The target was 2-hydroxy-3-oxopropionate reductase from Pseudomonadota.

Target sequence: MKPVLDEQGENVFHLGALGSGHVTKLVNNFMGMTTVATMSQAFAVAKLAGVDGQQLFDIMSAGPSNSPFMQFCKFYAVDGEEKLGFSIANANKDLGYFLEMVSDLGTESLIAEGTSRSLQAAVDAGLASNDVPVIFDYFTQLKKDA

Starting minibinder sequence: MISREEILRRMEELLEEFIEKGVKASNIAFLQFIINNFDNLTTEGIALLLKALGKVEKDERLREFIERVEERAEEEKRRAAQ

Modelled complex:
Amino acid sequence: MKPVLDEQGENVFHLGALGSGHVTKLVNNFMGMTTVATMSQAFAVAKLAGVDGQQLFDIMSAGPSNSPFMQFCKFYAVDGEEKLGFSIANANKDLGYFLEMVSDLGTESLIAEGTSRSLQAAVDAGLASNDVPVIFDYFTQLKKDA
Amino acid sequence: MISREEILRRMEELLEEFIEKGVKASNIAFLQFIINNFDNLTTEGIALLLKALGKVEKDERLREFIERVEERAEEEKRRAAQ
């Protein structure tokens, strides 16, 4: 019986034919929000280690890490730019939709769970209405449990 | 003064142009990210994200577009302050 047995394949075909634009939007947002969180924490950890943020940016942007996300994260982590309108709370809500889609597909994303927990922790620390790159401040203050 | 709706249409046009020109995929994905989150962003936030894109994608049409978005963002800030 080739390949397959069809009951499973037919369900797969239905899922693949529906919602691909929605899937692409959720995937792109997951990648963008995780990238901003990752780069923000990189700047925060470097700061805690005594590395100058502008110097870190100059080094990283001279190589393959240079990207629009790196430039955007630098605007807050080094220059202190805020008031952009895309809140940490809304970013976490949108990432929740990605996690629902992952669950509905029968898989998991430990990466998205880690990003969501970081965003939620920043919300719990009072940064809910702050722009996503302000998660840098949460990361610079993050303490390991005593 | 460019409207919020026109900003969105111009970003969508720019995205199509970038795809046709074969612009670096990560820059295309970043512009798509702005478009996907348009309703969550202030005009000032859109301008800042586009400025970040302009630091890595040197395009005269993008540069001119950023200026127009910044003008609207400044007008919105002035009206909110009054």
């Amino acid at each position: 019986m080739k390949p397959v047995l069809d009951e499973q394949g037919e369900n797969v075909f239905h899922l693949g034919a529906l919602g691909s634009g929605h899937v692409t939007k959720l995937v792109n947002n997951f990648m963008g929000m995780t990238t901003v969180a990752t780069m923000s924490q990189a700047f925060a950890v470097a700061k805690l280690a005594g590395v100058d943020g502008q110097q870190l940016f100059d080094i990283m942007s001279a190589g393959p890490s240079n990207s629009p996300f790196m430039q955007f994260c630098k605007f807050y982590a080094v220059d202190g730019e805020e008031k952009l309108g895309f809140s940490i709370a809304n970013a976490n809500k949108d990432l929740g939709y990605f996690l629902e889609m992952v669950s509905d597909l029968g898989t998991e994303s430990l990466i998205a769970e880690g990003t969501s927990r970081s965003l939620q922790a920043a919300v719990d620390a009072g940064l809910a209405s702050n722009d996503v790159p302000v998660i840098f401040d949460y990361f610079t203050q993050l303490k390991k449990d005593a | 003064m460019i409207s919020r709706e026109e900003i969105l249409r111009r970003m969508e046009e720019l995205l199509e142009e970038f795809i046709e020109k074969g612009v670096k995929a990560s820059n295309i994905a970043f512009l798509q990210f702005i478009i996907n989150n348009f309703d969550n962003l202030t005009t000032e936030g859109i301008a800042l994200l586009l400025k970040a894109l302009g630091k890595v994608e040197k395009d005269e049409r993008l540069r001119e577009f950023i200026e127009r978005v910044e003008e609207r963002a400044e007008e919105e800030k002035r009206r909110a302050a009054q």

All structures were computed, and every statement about binding is a prediction drawn from a modeled interface rather than a measurement.

The first step introduced F33L/L41M/L48Q/L49F into the starting design, and the predicted effect was to weaken binding greatly. In the binder's second helix, Phe33 had packed against target Asn29, Gly32 and Phe69, while loop residue Leu41 had grazed target Leu84 and Phe86. In the third helix, Leu48 and Leu49 had rested on target Phe75 and Phe72, respectively. The variant could not be placed on the target with confidence, so the loss could not be traced to any one mutation. The starting design remained the running best.

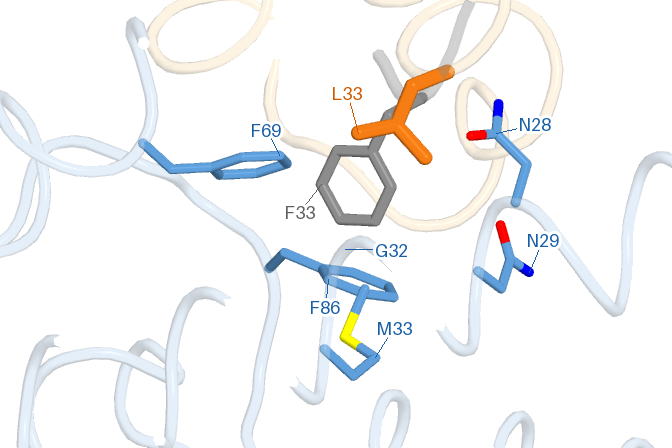
F33L is shown near target Asn29, Gly32, Met33 and Phe69, with the old side chain in gray, the new one in orange and target residues in blue. Throughout, dashed lines are the polar contacts of just the one model drawn; some don't hold up in repeat predictions, and the text doesn't count them.

In the next step, the N37M variant was predicted to bind less avidly than the running best. Binder Asn37, in the second helix, had hydrogen bonded to target Asn29 and packed against target Phe86. Methionine kept the packing but lacked the amide needed for that bond. Binder Asn36 picked up a hydrogen bond to the same target asparagine, which apparently did not make up for the change. Asn37 was retained.

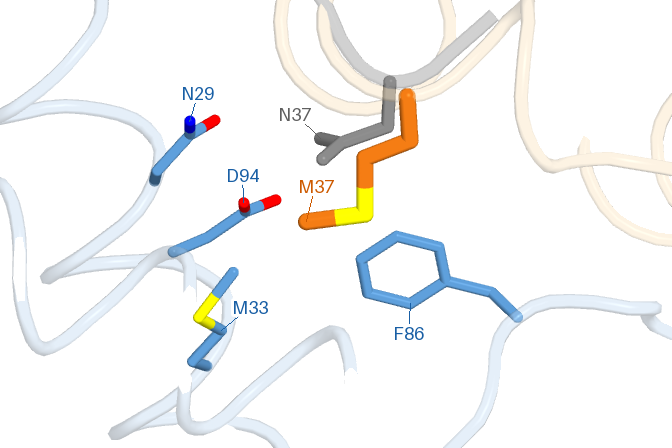
N37M is shown with target Asn29, Met33, Phe86 and Asp94.

With F33W/L41A/G45A/L49V, modeled binding was severely impaired, and no reliable pose emerged. The set put a larger ring at binder position 33, facing target Asn29, Gly32 and Phe69, and added a methyl group at Gly45, close to target Leu84. It also shortened binder Leu41 and Leu49, the latter a packing partner of target Phe72. Crowding and lost packing were both plausible causes, but they could not be separated, and the set was discarded.

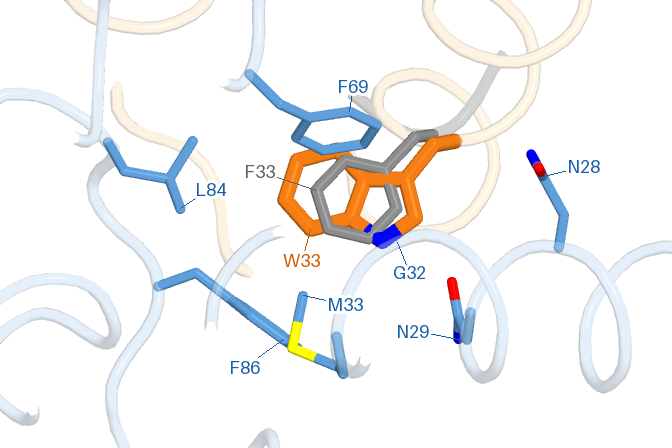
F33W is shown with target Asn29, Gly32, Met33, Phe69 and Phe86.

Introduced into the running best, L48V produced essentially no net change in predicted binding. Leucine at this position in the binder's third helix had packed on target Phe75, and valine reached both Phe75 and Phe72. The two aliphatic side chains seemed to serve about equally well against these aromatic rings, and the mutation was not carried forward.

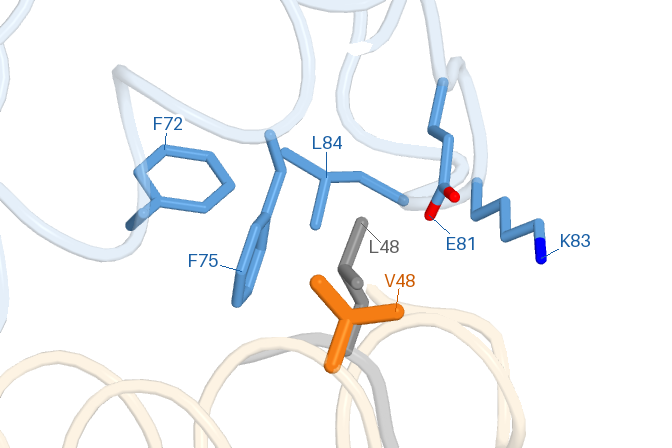
L48V is shown with target Phe72, Phe75 and Lys83.

Placing F30H/F33Y/E44D/A52S on the binder sent computed binding sharply down. Binder Phe30 had lain against target Pro68, Phe69 and Phe72, Phe33 against target Asn29, Gly32 and Phe69, and Ala52 against target Gln71, Phe72 and Phe75. Binder Glu44 had only brushed target Lys83. The mutations at positions 30, 33 and 52 all brought polar groups to a largely nonpolar surface, where they may have been buried without partners. The model gave no dependable pose to test that explanation, and none of the mutations was kept.

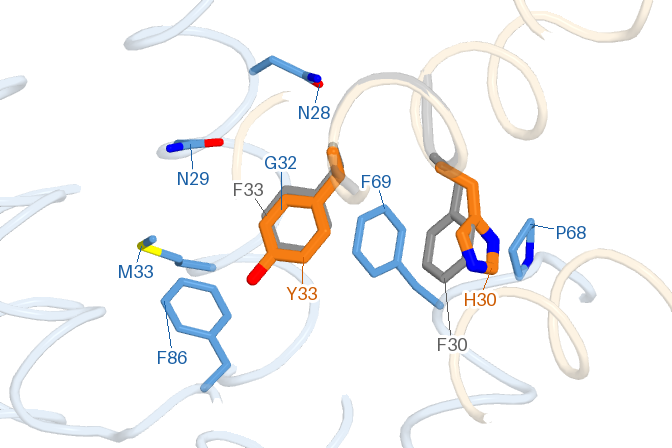
F33Y and F30H are shown near target Asn29, Pro68 and Phe69, with the variant laid onto the earlier design's pose.

With T42S, predicted binding came out about equal to that of the running best. Thr42, in the binder loop between the second and third helices, had packed on target Leu84 and hydrogen bonded to its backbone through both side chain and main chain. Serine preserved those bonds and added one to the backbone of target Lys83, but lost the packing. The hydroxyl common to both residues may have mattered more than threonine's methyl group. Thr42 stayed in place.

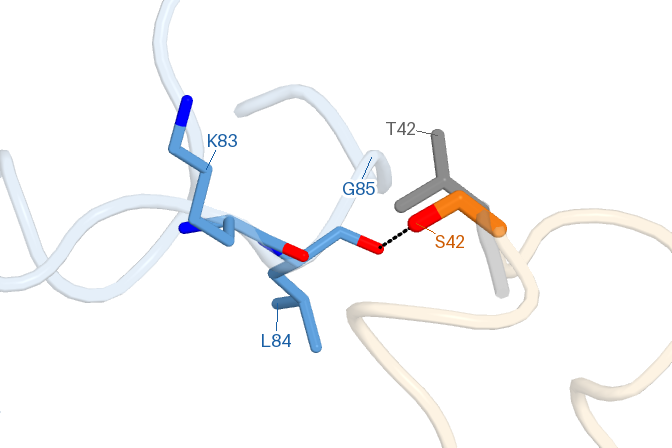
T42S is shown with target Lys83, Leu84 and Gly85.

The predicted effect of E44P was to weaken binding substantially. Glu44, near the start of the binder's third helix, had made only marginal contact with target Lys83, and proline made no consistent contact with the target. So small a difference in contacts did not explain the size of the loss. Proline may have altered the local backbone, or the negative charge may have been useful near the lysine. The mutation was rejected.

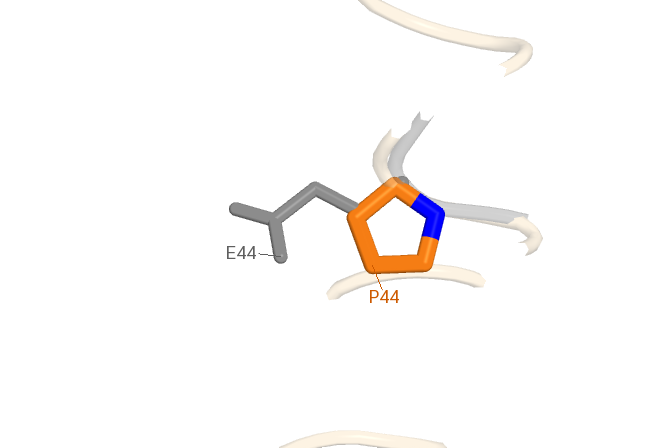
E44P is shown with the old binder laid onto the new pose and no target residue close enough to be drawn.

The N40I variant was expected to bind far less avidly than the running best. Asn40, at the end of the binder's second helix, had packed against target Phe86, whereas the isoleucine variant had no credible bound arrangement. Although a hydrophobic residue might seem suited to a phenylalanine neighbor, a branch so close to the backbone may have fitted poorly at the helix end. Asn40 was kept.

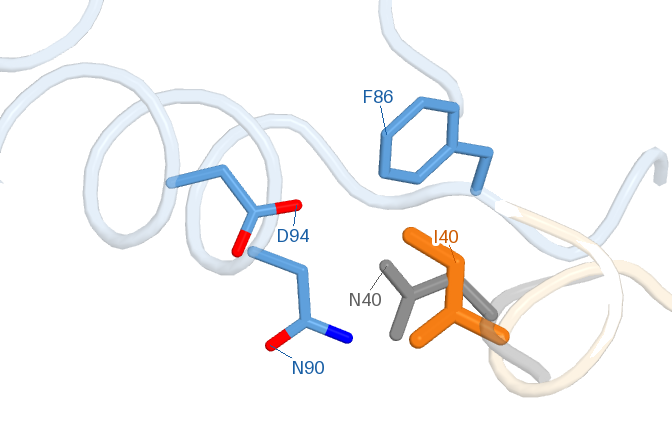
N40I is shown near target Phe86, Asn90 and Asp94, with the variant laid onto the earlier design's pose.

The G45H variant was strongly impaired in predicted binding. Gly45, in the binder's third helix, had sat just within reach of target Leu84, and histidine packed against target Lys83, Leu84 and Gly85. At the same time, binder Thr42 lost its main-chain hydrogen bond with target Leu84, and binder Phe33 lost contact with target Gly32. The ring probably acted as a wedge against the target loop, making local contacts at the expense of the wider fit. Glycine was retained.

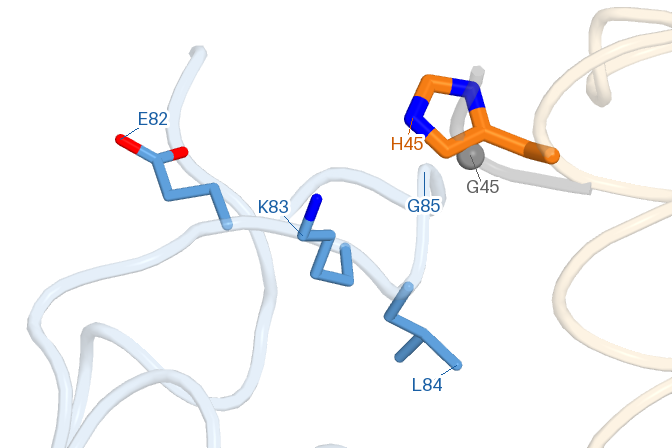
G45H is shown with target Glu82, Lys83, Leu84 and Gly85.

Introduced into the running best, F33L/L48E/A52I/K55I produced a gain in predicted binding. Binder Leu33 kept the contact with target Asn29 but exchanged target Gly32 and Phe69 for Met33 and Phe86. Binder Glu48 gave up the packing on target Phe75 and formed a salt bridge with target Lys83. Farther along the third helix, Ile52 added target Pro68 to alanine's contacts with Gln71, Phe72 and Phe75, and Ile55 kept target Gln71 while also reaching Phe75.

Elsewhere, binder Ala29 gained packing on target Phe69, and the hydrogen bond to target Asn29 passed from binder Asn37 to Asn36. Binder Asn27 lost contact with target Pro68, and Thr42 lost its main-chain bond with target Leu84. Better charge pairing and fuller nonpolar packing plausibly outweighed these losses, although this step alone could not apportion the credit. The variant became the running best, showing that F33L, also present in the first step, could be accommodated in different company.

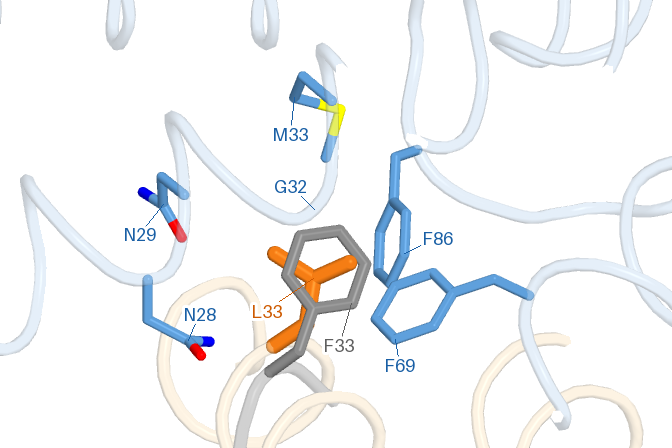
F33L is shown with target Asn29, Gly32, Met33, Phe69 and Phe86.

Placing L33P/L41F/L49F/L53K on this binder brought predicted binding steeply down, leaving no trustworthy pose. Binder Leu33 had packed on target Asn29, Met33 and Phe86, and Leu41 on target Gly85 and Phe86. Binder Leu49 and Leu53 had covered target Phe72 and Pro68, respectively. A proline within a helix, bulkier rings and a charge at a nonpolar contact were each possible liabilities. All of the leucines were kept.

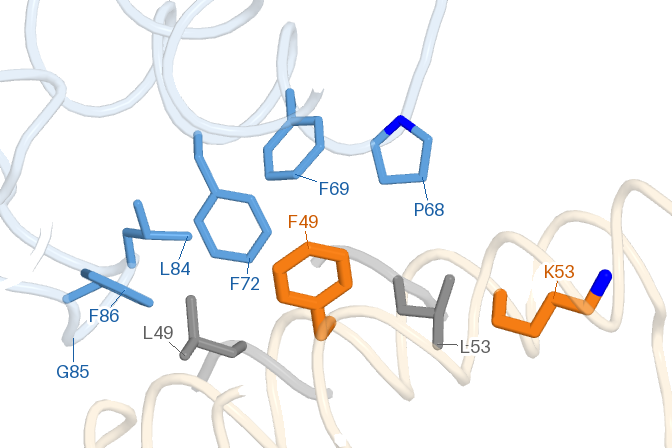
L49F and L53K are shown with target Pro68, Phe69 and Phe72.

With S26E, modeled binding came out stronger than for the running best. Ser26, at the start of the binder's second helix, had only skimmed the target stretch from Asn66 to Phe69. Glutamate packed against target Ser67, so its longer side chain may have turned a loose approach into a settled contact. It formed no salt bridge, leaving any role for its charge uncertain. The variant became the new running best.

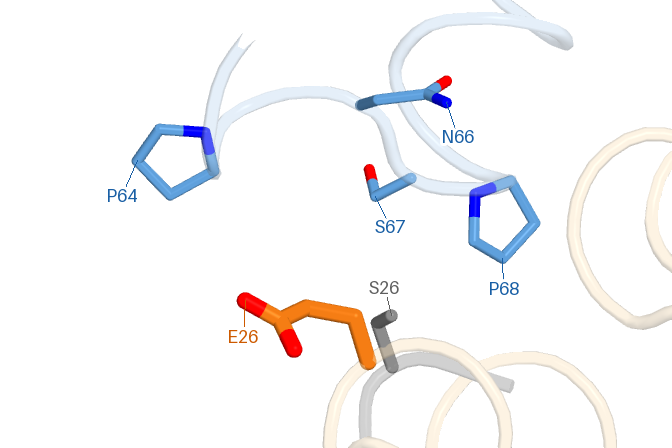
S26E is shown with target Pro64, Asn66, Ser67 and Pro68.

The computed effect of the reversion E48L was to weaken binding greatly. Binder Glu48 had both packed against target Lys83 and formed a salt bridge with it, whereas leucine returned to target Phe75. The binder loop also resettled, with Leu41 moving from target Gly85 and Phe86 to Leu84, and Thr42 gaining hydrogen bonds to the backbone of target Lys83 and Leu84. Binder Asn36 lost its bond to target Asn29. This step isolated the value of Glu48, which was retained. Together with the neutral result for valine, it suggested that charge pairing offered more here than aliphatic packing.

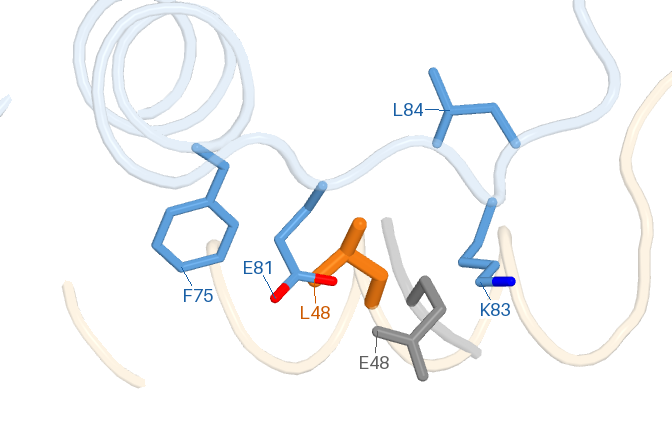
E48L is shown with target Phe75, Glu81, Lys83 and Leu84.

The L33F variant, another reversion, was predicted to bind much less avidly than the running best. Phenylalanine packed on target Phe69 in place of leucine's contacts with target Asn29, Met33 and Phe86, and the binder shifted on the target. Binder Asn40 gained packing on target Phe86 and a hydrogen bond to Asp94, and binder Thr42 formed a main-chain bond with target Gly85. However, binder Glu26, Ala29 and Phe30 lost their contacts with target Ser67, Phe69 and Phe72, respectively. In this background, the smaller leucine apparently let the second helix seat better, and it was kept.

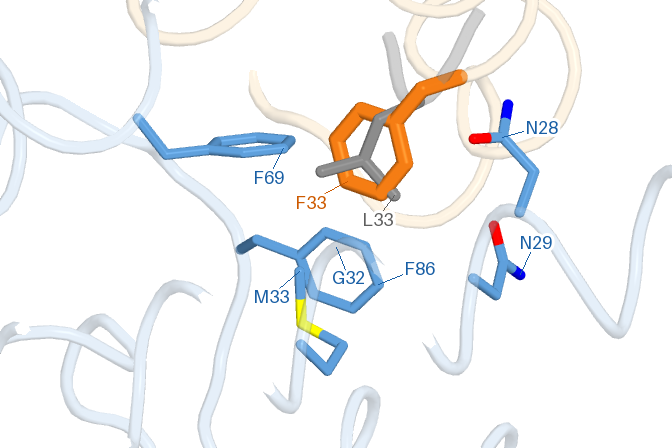
L33F is shown with target Asn29, Met33, Phe69 and Phe86.

Predicted binding was severely impaired in the E26M/A29I/F30M/E48L variant, for which no convincing complex was obtained. The set replaced binder Glu26, which had contacted target Ser67, and removed the Phe30 ring from target Pro68, Phe69 and Phe72. It also enlarged binder Ala29, which had lain against target Phe69 with its backbone hydrogen bonded to target Asn28. Because E48L alone had caused a large predicted loss, probably through the missing salt bridge to target Lys83, little could be concluded about the other mutations. None was adopted.

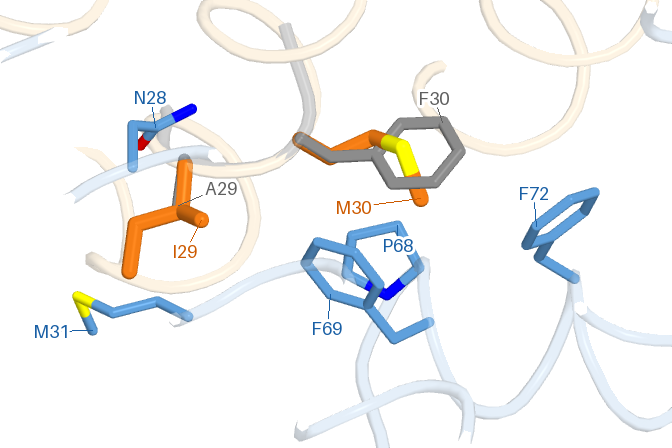
F30M and A29I are shown with target Asn28, Pro68, Phe69 and Phe72.

Introduced into the running best, N36S produced a loss in predicted binding. Asn36, in the binder's second helix, had packed against target Lys25 and hydrogen bonded to target Asn29. Serine lost the bond and kept only a faint contact with the lysine, presumably because it was too short to span the gap. Asn36 was retained.

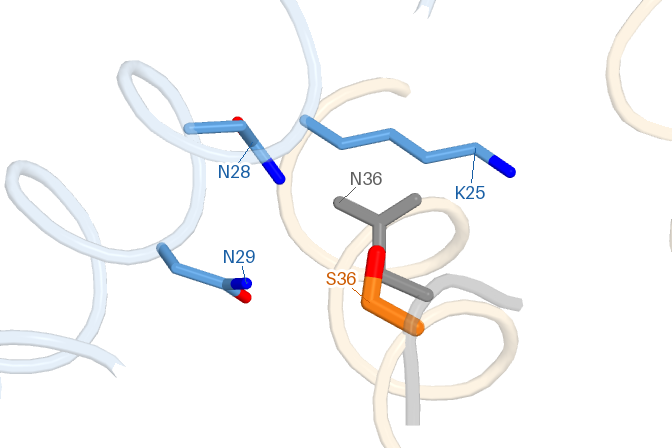
N36S is shown with target Lys25, Asn28 and Asn29.

With N36R on the binder, predicted binding fell far below that of the running best, and the variant could not be positioned reliably. Arginine replaced the amide that had bonded to target Asn29 with a long, positively charged side chain beside target Lys25, where crowding or repulsion could have resulted. Taken with the serine result, this suggested that the site suited a neutral polar residue of intermediate length. The mutation was discarded.

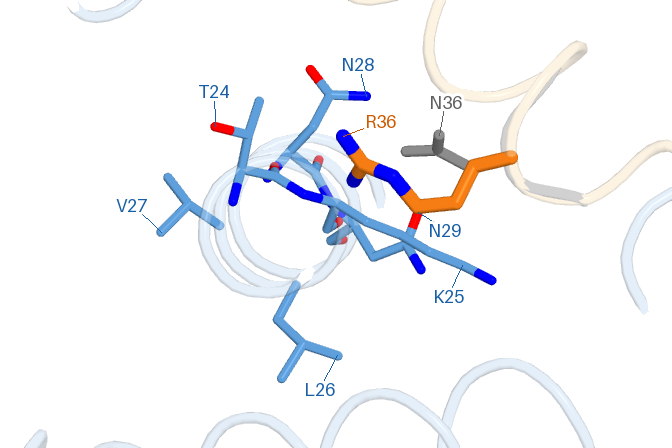
N36R is shown near target Lys25, Asn28 and Asn29, with the variant laid onto the earlier design's pose.

The best design overall carried S26E/F33L/L48E/A52I/K55I. It was predicted to bind more strongly than the starting design, and its interface was modeled with confidence.

Final sequence: MISREEILRRMEELLEEFIEKGVKAENIAFLQLIINNFDNLTTEGIAELLKILGIVEKDERLREFIERVEERAEEEKRRAAQ

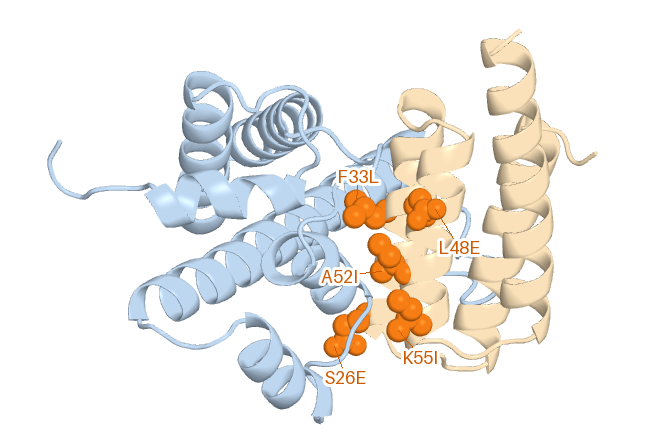
The whole final complex is shown with the target in pale blue, the binder in pale orange and the side chains that differ from the start as orange spheres.

Overall, the predictions favored a binder that covered the target patch of Pro68, Phe69, Gln71 and Phe72 with nonpolar side chains. Binder Ala29, Phe30, Leu49, Ile52, Leu53, Ile55 and Val56 filled that role, although none was tested alone. The clearest individual preferences on the binder were for leucine over phenylalanine at position 33, against target Asn29, Met33 and Phe86, and for glutamate at position 48, paired with target Lys83. Also favored were binder Glu26 against target Ser67, Asn36 beside target Lys25 and Asn29, and Asn37 next to target Phe86. Threonine and serine served about equally at binder position 42.

The predictions argued against a bulky residue at binder position 45, proline at 44, isoleucine at 40, methionine at 37, and either shortening Asn36 or giving that position a long, positive side chain. New contacts along the target loop from Lys83 to Phe86 were not favored in themselves, since several variants gained them while losing contacts made by the binder's second helix and were predicted to bind much more weakly.